A tryptophan in a loop is the most distinctive residue of this site on the target, an SMI1/KNR4 family protein. The rest of the site mixes aromatic, aliphatic and charged side chains across helices and loops.

Target sequence: MARDQTIYLLEKMKNRNSRDPNHGTQILGASEPLLEISTFADSFVRPLSPMLRSRFQFCGSWKNARLSQNWLSLTEIRDAKNNETLSKWVALRTENSYDNDPPGCVAAENCAVFSYNPYEPEETYLVWEDGKEEPLVWEYFGWDYLRFENLNHYLEYIVGDRTVDDSGRIQAEP

The binder is a nanobody, which starts as: QVQLQESGGGLVQAGGSLRLSCAASGSLDSGAIVGWYRQAPGKQREFVAISYGGGTFYAGSVKGRFTISRDNAKNTVYLQMNSLEPEDTAVYYCNVFIGGVDYWGQGTQVTVSA

Structure prediction before any mutation:
């Protein structure tokens, strides 16, 4: 089998995080024998795309995967409404979504939460578009976001193999 | 431990204004998320406004009418409420979220008469 690019990037990300003295301590949970991801629509699930399959085969939960954001296991995504802090961030983001921004301005069956920071409103969402197998990745930092065409583009950015320009950032008005 | 004391509630006619204040017992650093929530009789507590990182979030029902602000030198959080409606009648709670922990005040009653 040819190299799995998503697994390679996840390993590179984990190793870079471990070498960074300013990065929080990572904790990786076991992968789960699940092949579907829950969306914001009640009882609506989507099959894992190839990149998402690799992500969730690599590990389940991943504390401090991306700075202070914890990457959620498939079970944690399914049970996101029971996570008090995550639910608070999702609600705030929903009430303050603009144009086509997730989660508030995207159909619930086309959106899932991917990760969150337990200390501040920082979350990442997956957004499915018609005709595309891989979802978009929207990473929020307070009032700003970055948008990526798929998980591999996001991982490439995280590990320094992809740059974004300032035009990919939209700062929310205070 | 952070202790919070709200003030400024009361009775006001529809269309009127009130300013709520919340004094905190310790220093509010820039990493603290400060906010206001409210609870009407028979309803769940709902988010009203949050201040974080130099910006603000508002519930849709109060956007454009309410303004949250903070004065870190005075360790005080404010909620300016304009164009009040009877539906704004509730107990208003000051909240500070820091270090993953919520701290709450005891609440102040706001009653908006028709």
């Amino acid at each position: 089998m040819a190299r799995d690019q998503t697994i390679y990037l996840l390993e590179k990300m984990k190793n870079r995080n471990s070498r960074d003295p300013n990065h929080g301590t990572q904790i990786l949970g076991a992968s789960e024998p699940l092949l579907e991801i829950s969306t914001f629509a009640d009882s609506f699930v989507r099959p894992l795309s190839p990149m998402l399959r690799s992500r969730f085969q690599f590990c389940g939960s991943w504390k401090n995967a991306r700075l202070s954001q914890n990457w959620l296991s498939l079970t944690e995504i399914r049970d996101a409404k029971n996570n008090e802090t995550l639910s608070k961030w999702v609600a705030l983001r929903t009430e303050n979504s603009y144009d086509n921004d997730p989660p508030g301005c995207v159909a619930a069956e086309n959106c899932a939460v991917f990760s969150y920071n337990p200390y501040e409103p920082e979350e990442t969402y997956l957004v499915w578009e018609d005709g595309k197998e891989e979802p978009l990745v929207w990473e929020y930092f307070g009032w700003d976001y970055l948008r990526f065409e798929n998980l591999n583009h996001y991982l490439e950015y995280i590990v320094g193999d992809r740059t974004v320009d300032d035009s990919g950032r939209i700062q929310a008005e205070p | 431990q952070v202790q919070l004391q709200e003030s400024g509630g009361g009775l006001v006619q529809a269309g009127g204004s009130l300013r709520l204040s919340c004094a905190a017992s310790g220093s509010l650093d820039s990493g603290a998320i400060v906010g206001w929530y409210r609870q009407a009789p028979g309803k769940q507590r709902e988010f009203v406004a949050i201040s974080y990182g130099g910006g603000t979030f508002y519930a849709g029902s109060v956007k454009g009418r309410f303004t949250i602000s903070r004065d870190n030198a005075k360790n005080t959080v404010y909620l300016q409420m304009n164009s009040l409606e009877p539906e704004d009648t509730a107990v208003y709670y000051c909240n500070v979220f820091i270090g993953g922990v919520d701290y709450w005040g005891q609440g102040t009653q706001v009653t908006v008469s028709a």

All structures and binding outcomes here come from computation, and none has been measured. Numbering is sequential along each chain and follows no antibody scheme. Each round modifies the best design so far, which I call the parent.

Round 1 makes Y52→S and T56→V in CDR2, plus G99→I in CDR3. The starting nanobody has no reliable pose, so the old residues have no assignable contacts. Following these changes, the binder is predicted to bind less tightly. Its pose is also uncertain, leaving the loss unexplained.

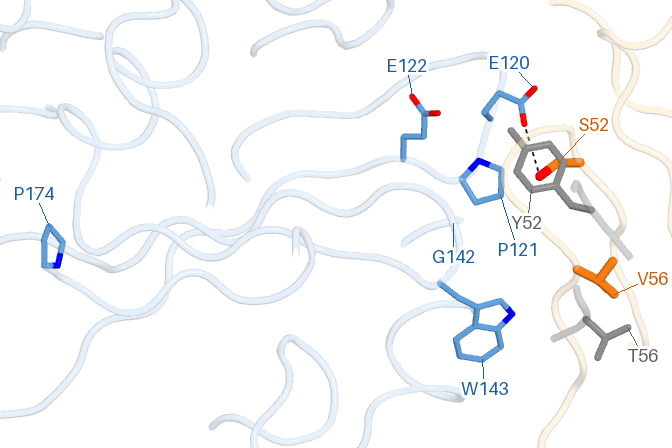
Y52→S and T56→V, with old side chains in gray, new ones in orange, and target residues including E120, P121 and W143 in blue. Each close-up shows one of several predicted models, with close polar atoms joined by dashes; the text goes by what most predictions agree on, which may be fewer bonds.

Round 2 tries D102→N, replacing a CDR3 carboxylate of unknown contacts with a neutral amide. The computed result is weaker binding. Neither version settles convincingly on the target, so I can't point to a lost interaction.

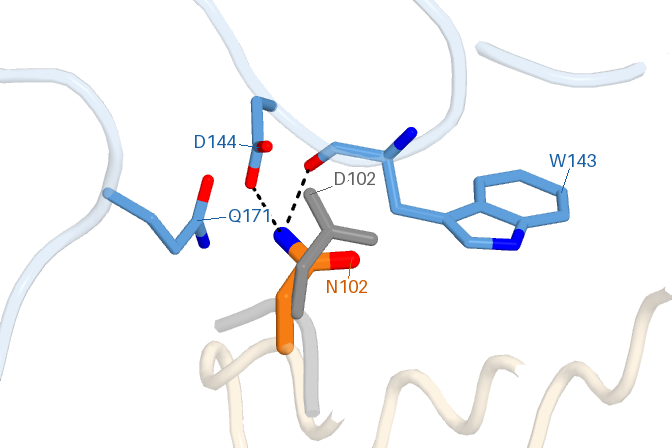
D102→N with target W143, D144 and Q171, the old binder laid onto the new pose.

Round 3 pairs I33→Y in CDR1 with Y58→K in CDR2, again at positions without established partners. This variant is predicted to bind less avidly than the parent. It adds a ring at one position and trades a ring for a charge at the other, but no trustworthy structure shows which matters.

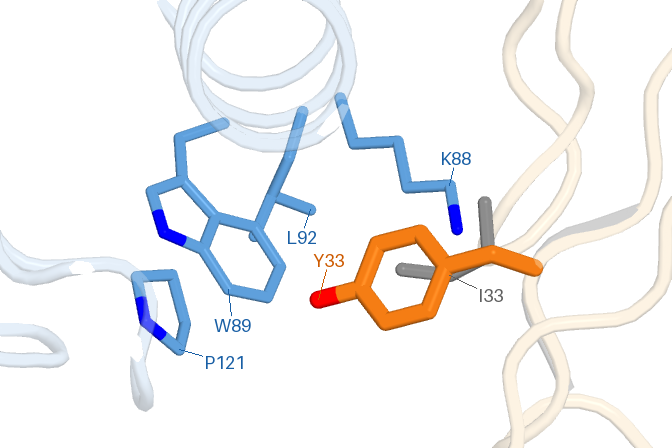
I33→Y with target K88, W89, L92 and P121, the old binder laid onto the new pose.

Round 4 combines G55→D in CDR2 with F97→L in CDR3, still on the unplaced starting design. The pair is predicted to reduce affinity. Placement remains doubtful, and the added acid can't be separated from the smaller hydrophobe.

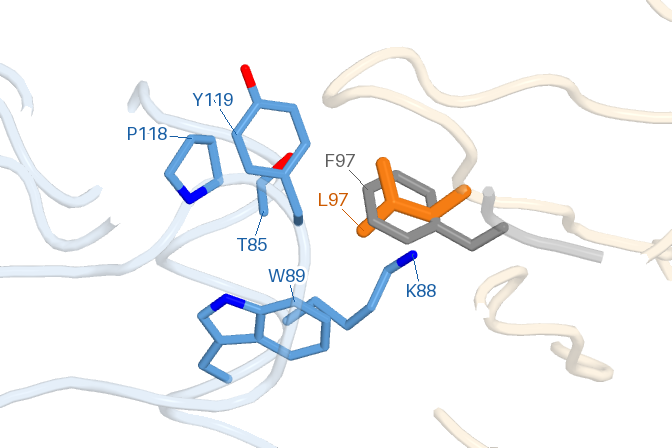
F97→L with target T85, K88, W89, P118 and Y119.

Round 5 tests G55→R alone, giving that same glycine position a long, positive side chain. Compared with the parent, the binder shows a loss of predicted affinity. There are no dependable contacts to interpret, and the starting design remains the parent.

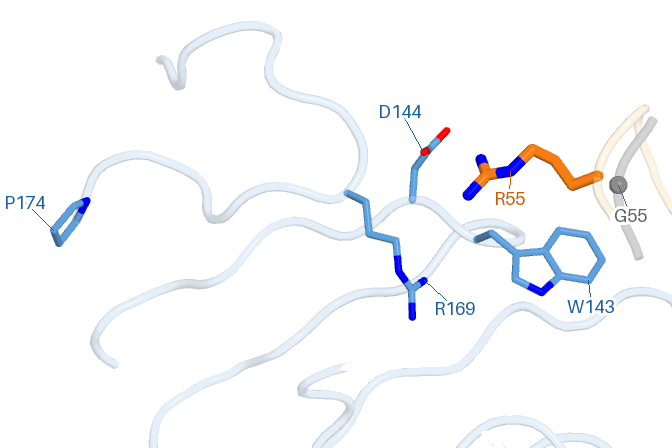
G55→R with target W143, D144, R169 and P174.

Round 6 makes T56→P in CDR2 and G99→E in CDR3, where the old contacts are likewise unknown. Modelled binding is enhanced, and both changes carry forward. A credible pose now appears, with binder P56 grazing target W143 and binder E99 brushing target Y119. Such light contacts explain little. Proline may help by restricting the CDR2 backbone, but neither change is tested alone.

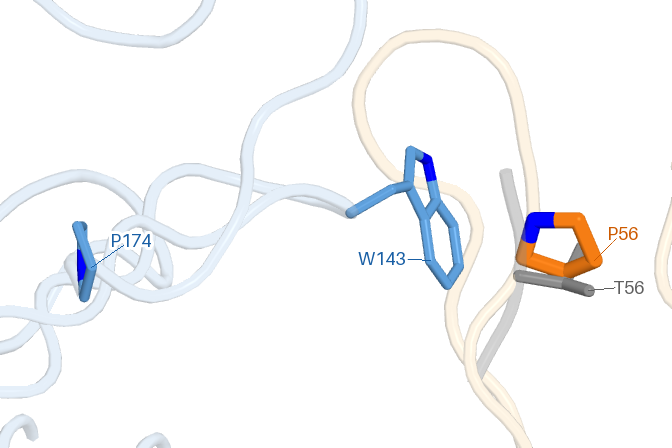
T56→P with target W143 and P174.

Round 7 applies D102→N to this new parent, where binder D102 forms a salt bridge with target K88 while lying near the like charge of target E84. The variant is expected to bind far less tightly. It no longer has a well-defined pose, which suggests that in this parent the salt bridge is worth more than relief from the repulsion.

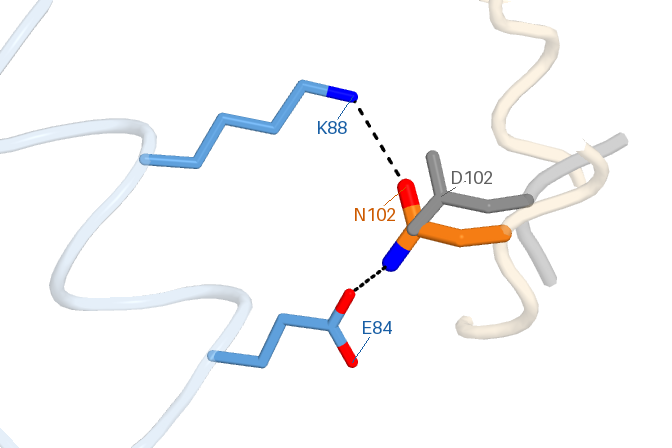
D102→N with target E84 and K88.

Round 8 couples D102→N with A32→N in CDR1. Binder A32 has no persistent partner, while D102 pairs with target K88. The computation gives much weaker binding. The pose is again unresolved, so the CDR1 change does not appear to compensate for removing the charge.

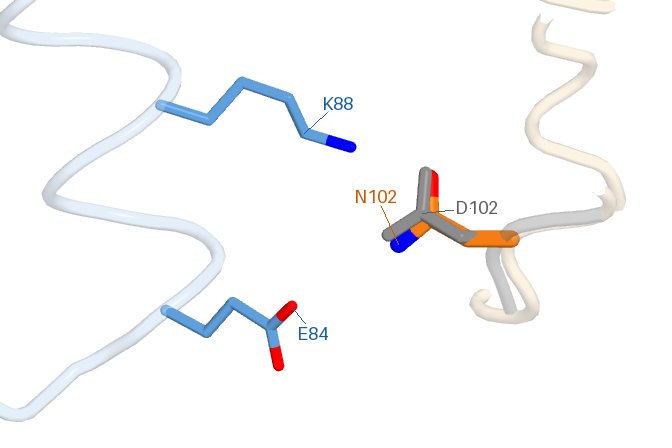
D102→N with target E84 and K88, the variant laid onto the parent's pose.

Round 9 makes I33→V and G55→R. Binder I33 skims target W89, Y119, E120 and P121, and binder G55 just reaches target W143. The variant is predicted to bind less avidly than the parent, and it cannot be placed reliably. Shortening the isoleucine might remove useful support, though the arginine could equally be responsible.

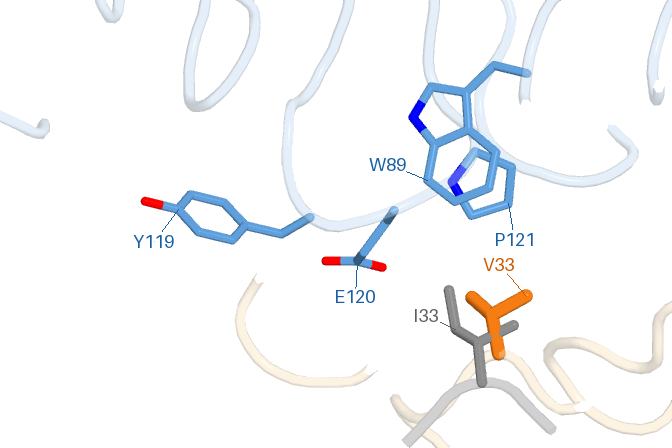
I33→V with target W89, Y119, E120 and P121.

Round 10 combines G55→R, F97→L and D102→N. In the parent, G55 lightly touches target W143, F97 rests against target W89 and Y119, and D102 pairs with target K88 near E84. This binder shows a gain in predicted affinity, and all three changes are kept.

Binder R55 now lies against target W143, and L97 retains both aromatic partners. Binder N102 hydrogen bonds to target E84, T85 and K88, plausibly because an amide can both donate and accept bonds in this mixed-charge patch. Target K88 also gains packing from binder Y37 and a hydrogen bond from binder N95. Binder I33 settles against target E120, while binder Y52 leaves target G142. Each change has appeared in a losing variant, so the benefit seems to depend on the combination and its background.

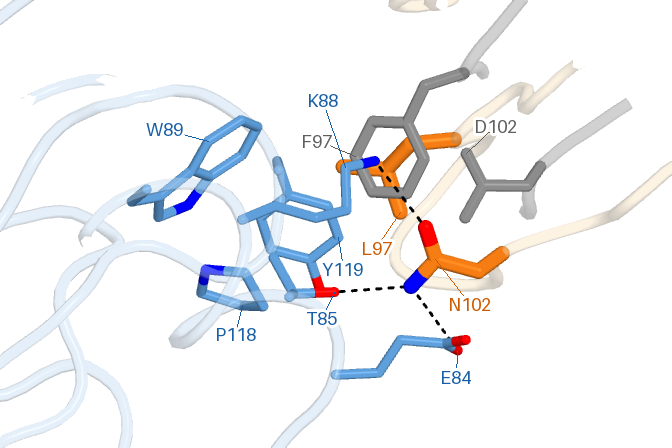
F97→L and D102→N with target E84, T85, K88, W89, P118 and Y119.

Round 11 tries P56→R and N102→A. The proline only grazes target W143, whereas the asparagine bonds to target E84, T85 and K88. Modelled binding is sharply reduced, and the pose becomes uncertain. Alanine cannot make those side-chain hydrogen bonds, and replacing proline may loosen CDR2. Either could contribute.

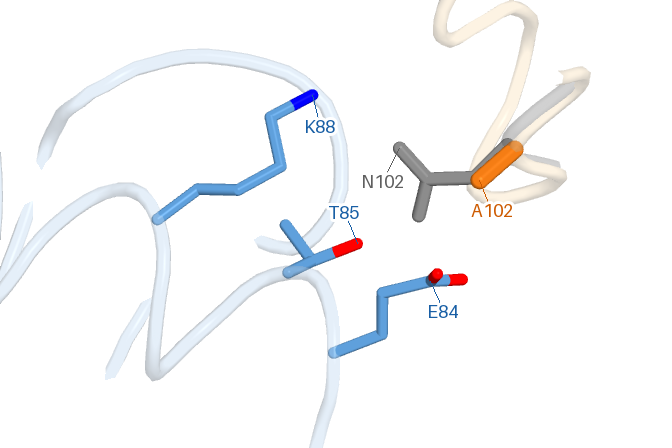
N102→A with target E84, T85 and K88, the variant laid onto the parent's pose.

Round 12 makes the single change G53→R at a CDR2 glycine with no consistent target contact. The binder is expected to bind far more tightly, and it becomes the parent. R53 forms a salt bridge with target E120. Binder Y52 also regains target G142, while binder I33 gives up its packing against E120. The gain belongs to this one change, most likely because arginine has the length and charge to engage an acid that glycine cannot reach.

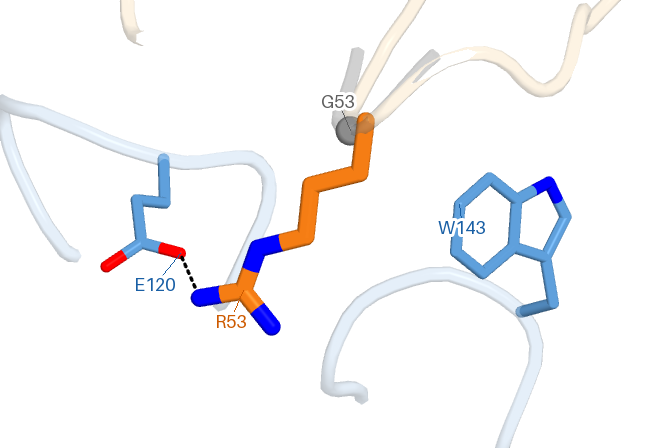
G53→R with target E120 and W143.

Round 13 introduces Y52→W, R55→Y and L97→F. Binder Y52 hydrogen bonds to target E120 and nestles against E120, P121, G142 and W143. Binder R55 also meets W143, and L97 meets target W89 and Y119. The computed result is much weaker binding.

W52 keeps the E120 bond and reaches target E122 and F141, but leaves W143. Y55 stays on W143, F97 adds target T85 and P118, and binder I33 picks up target W89. Elsewhere, binder A59 comes off target E95, and hydrogen bonds vanish between binder K63 and target Y98 and between binder N102 and target E84. My inference is that the bulkier rings together shift the nanobody, gaining local packing at the expense of more distant contacts.

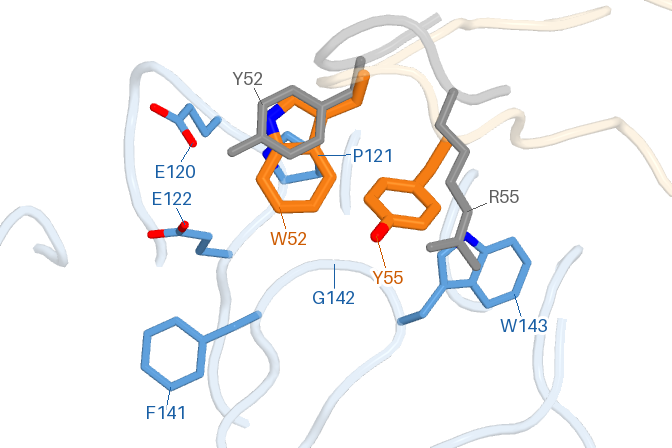
Y52→W and R55→Y with target E120, P121, E122, F141, G142 and W143.

Round 14 makes Y52→F and A59→V in CDR2, with G100→A in CDR3. In the parent, Y52 bonds to target E120, A59 rests on target E95, and G100 brushes target P118 and Y119. The variant is predicted to bind less avidly. F52 loses the E120 hydrogen bond and the contact with target G142. V59 still touches E95, but neighboring binder G60 loses its backbone bond to it. Those lost bonds probably outweigh the closer packing of A100 on P118 and Y119 and of binder I33 on E120.

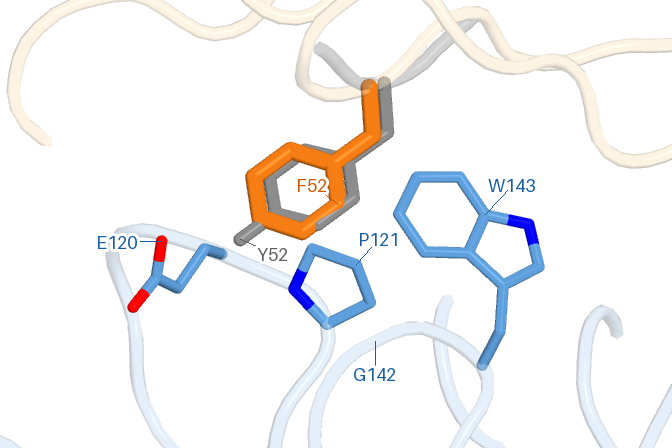
Y52→F with target E120, P121, G142 and W143.

Round 15 tries I50→W in CDR2 with G100→Y. Binder I50 makes only glancing contact with target W89 and L92, as G100 does with target P118 and Y119. The variant is predicted to bind far less avidly than the parent, and no convincing pose emerges. One or both positions may lack room for a large ring.

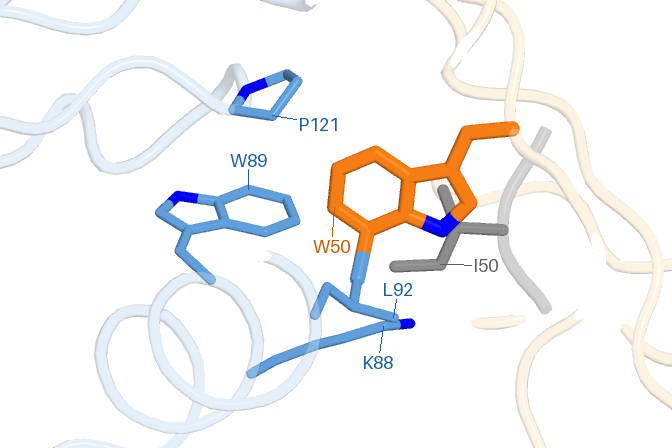
I50→W with target K88, W89, L92 and P121.

The best design is the one from round 12, predicted to bind far more tightly than the start. It carries G53→R, G55→R, T56→P, F97→L, G99→E and D102→N.

Final sequence: QVQLQESGGGLVQAGGSLRLSCAASGSLDSGAIVGWYRQAPGKQREFVAISYRGRPFYAGSVKGRFTISRDNAKNTVYLQMNSLEPEDTAVYYCNVLIEGVNYWGQGTQVTVSA

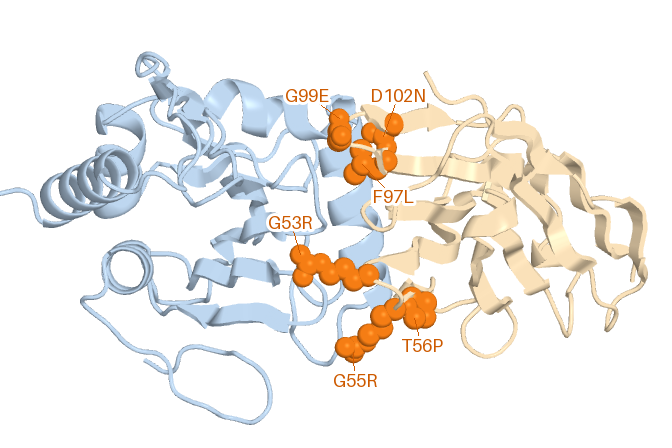
The whole final complex, with the target in pale blue, the binder in pale orange and side chains that differ from the start as orange spheres.

For this target, the predictions favor a binder that meets E120 with both a positive charge and a hydrogen-bonding ring, here R53 and Y52. Target W143 is covered by binder Y52, R55 and F57, while target W89 and Y119 take a moderate hydrophobe, L97. The polar patch of target E84, T85 and K88 suits an amide at binder position 102, supported by binder Y37, N95 and W104. That amide is favored only alongside R55 and L97, in a background carrying P56 and E99.

The predictions also favor preserving binder F47, F57 and A59 against the target helix from A91 to N96. There, the backbones of binder Y58 and G60 bond to target N96 and E95 respectively, and binder K63 bonds to target N96 and Y98. They disfavor variants that strip the hydrogen-bonding groups from binder positions 52 or 102, or add bulk at 50, 52, 59, 97 and 100, although these warnings all come from changes tested in combination.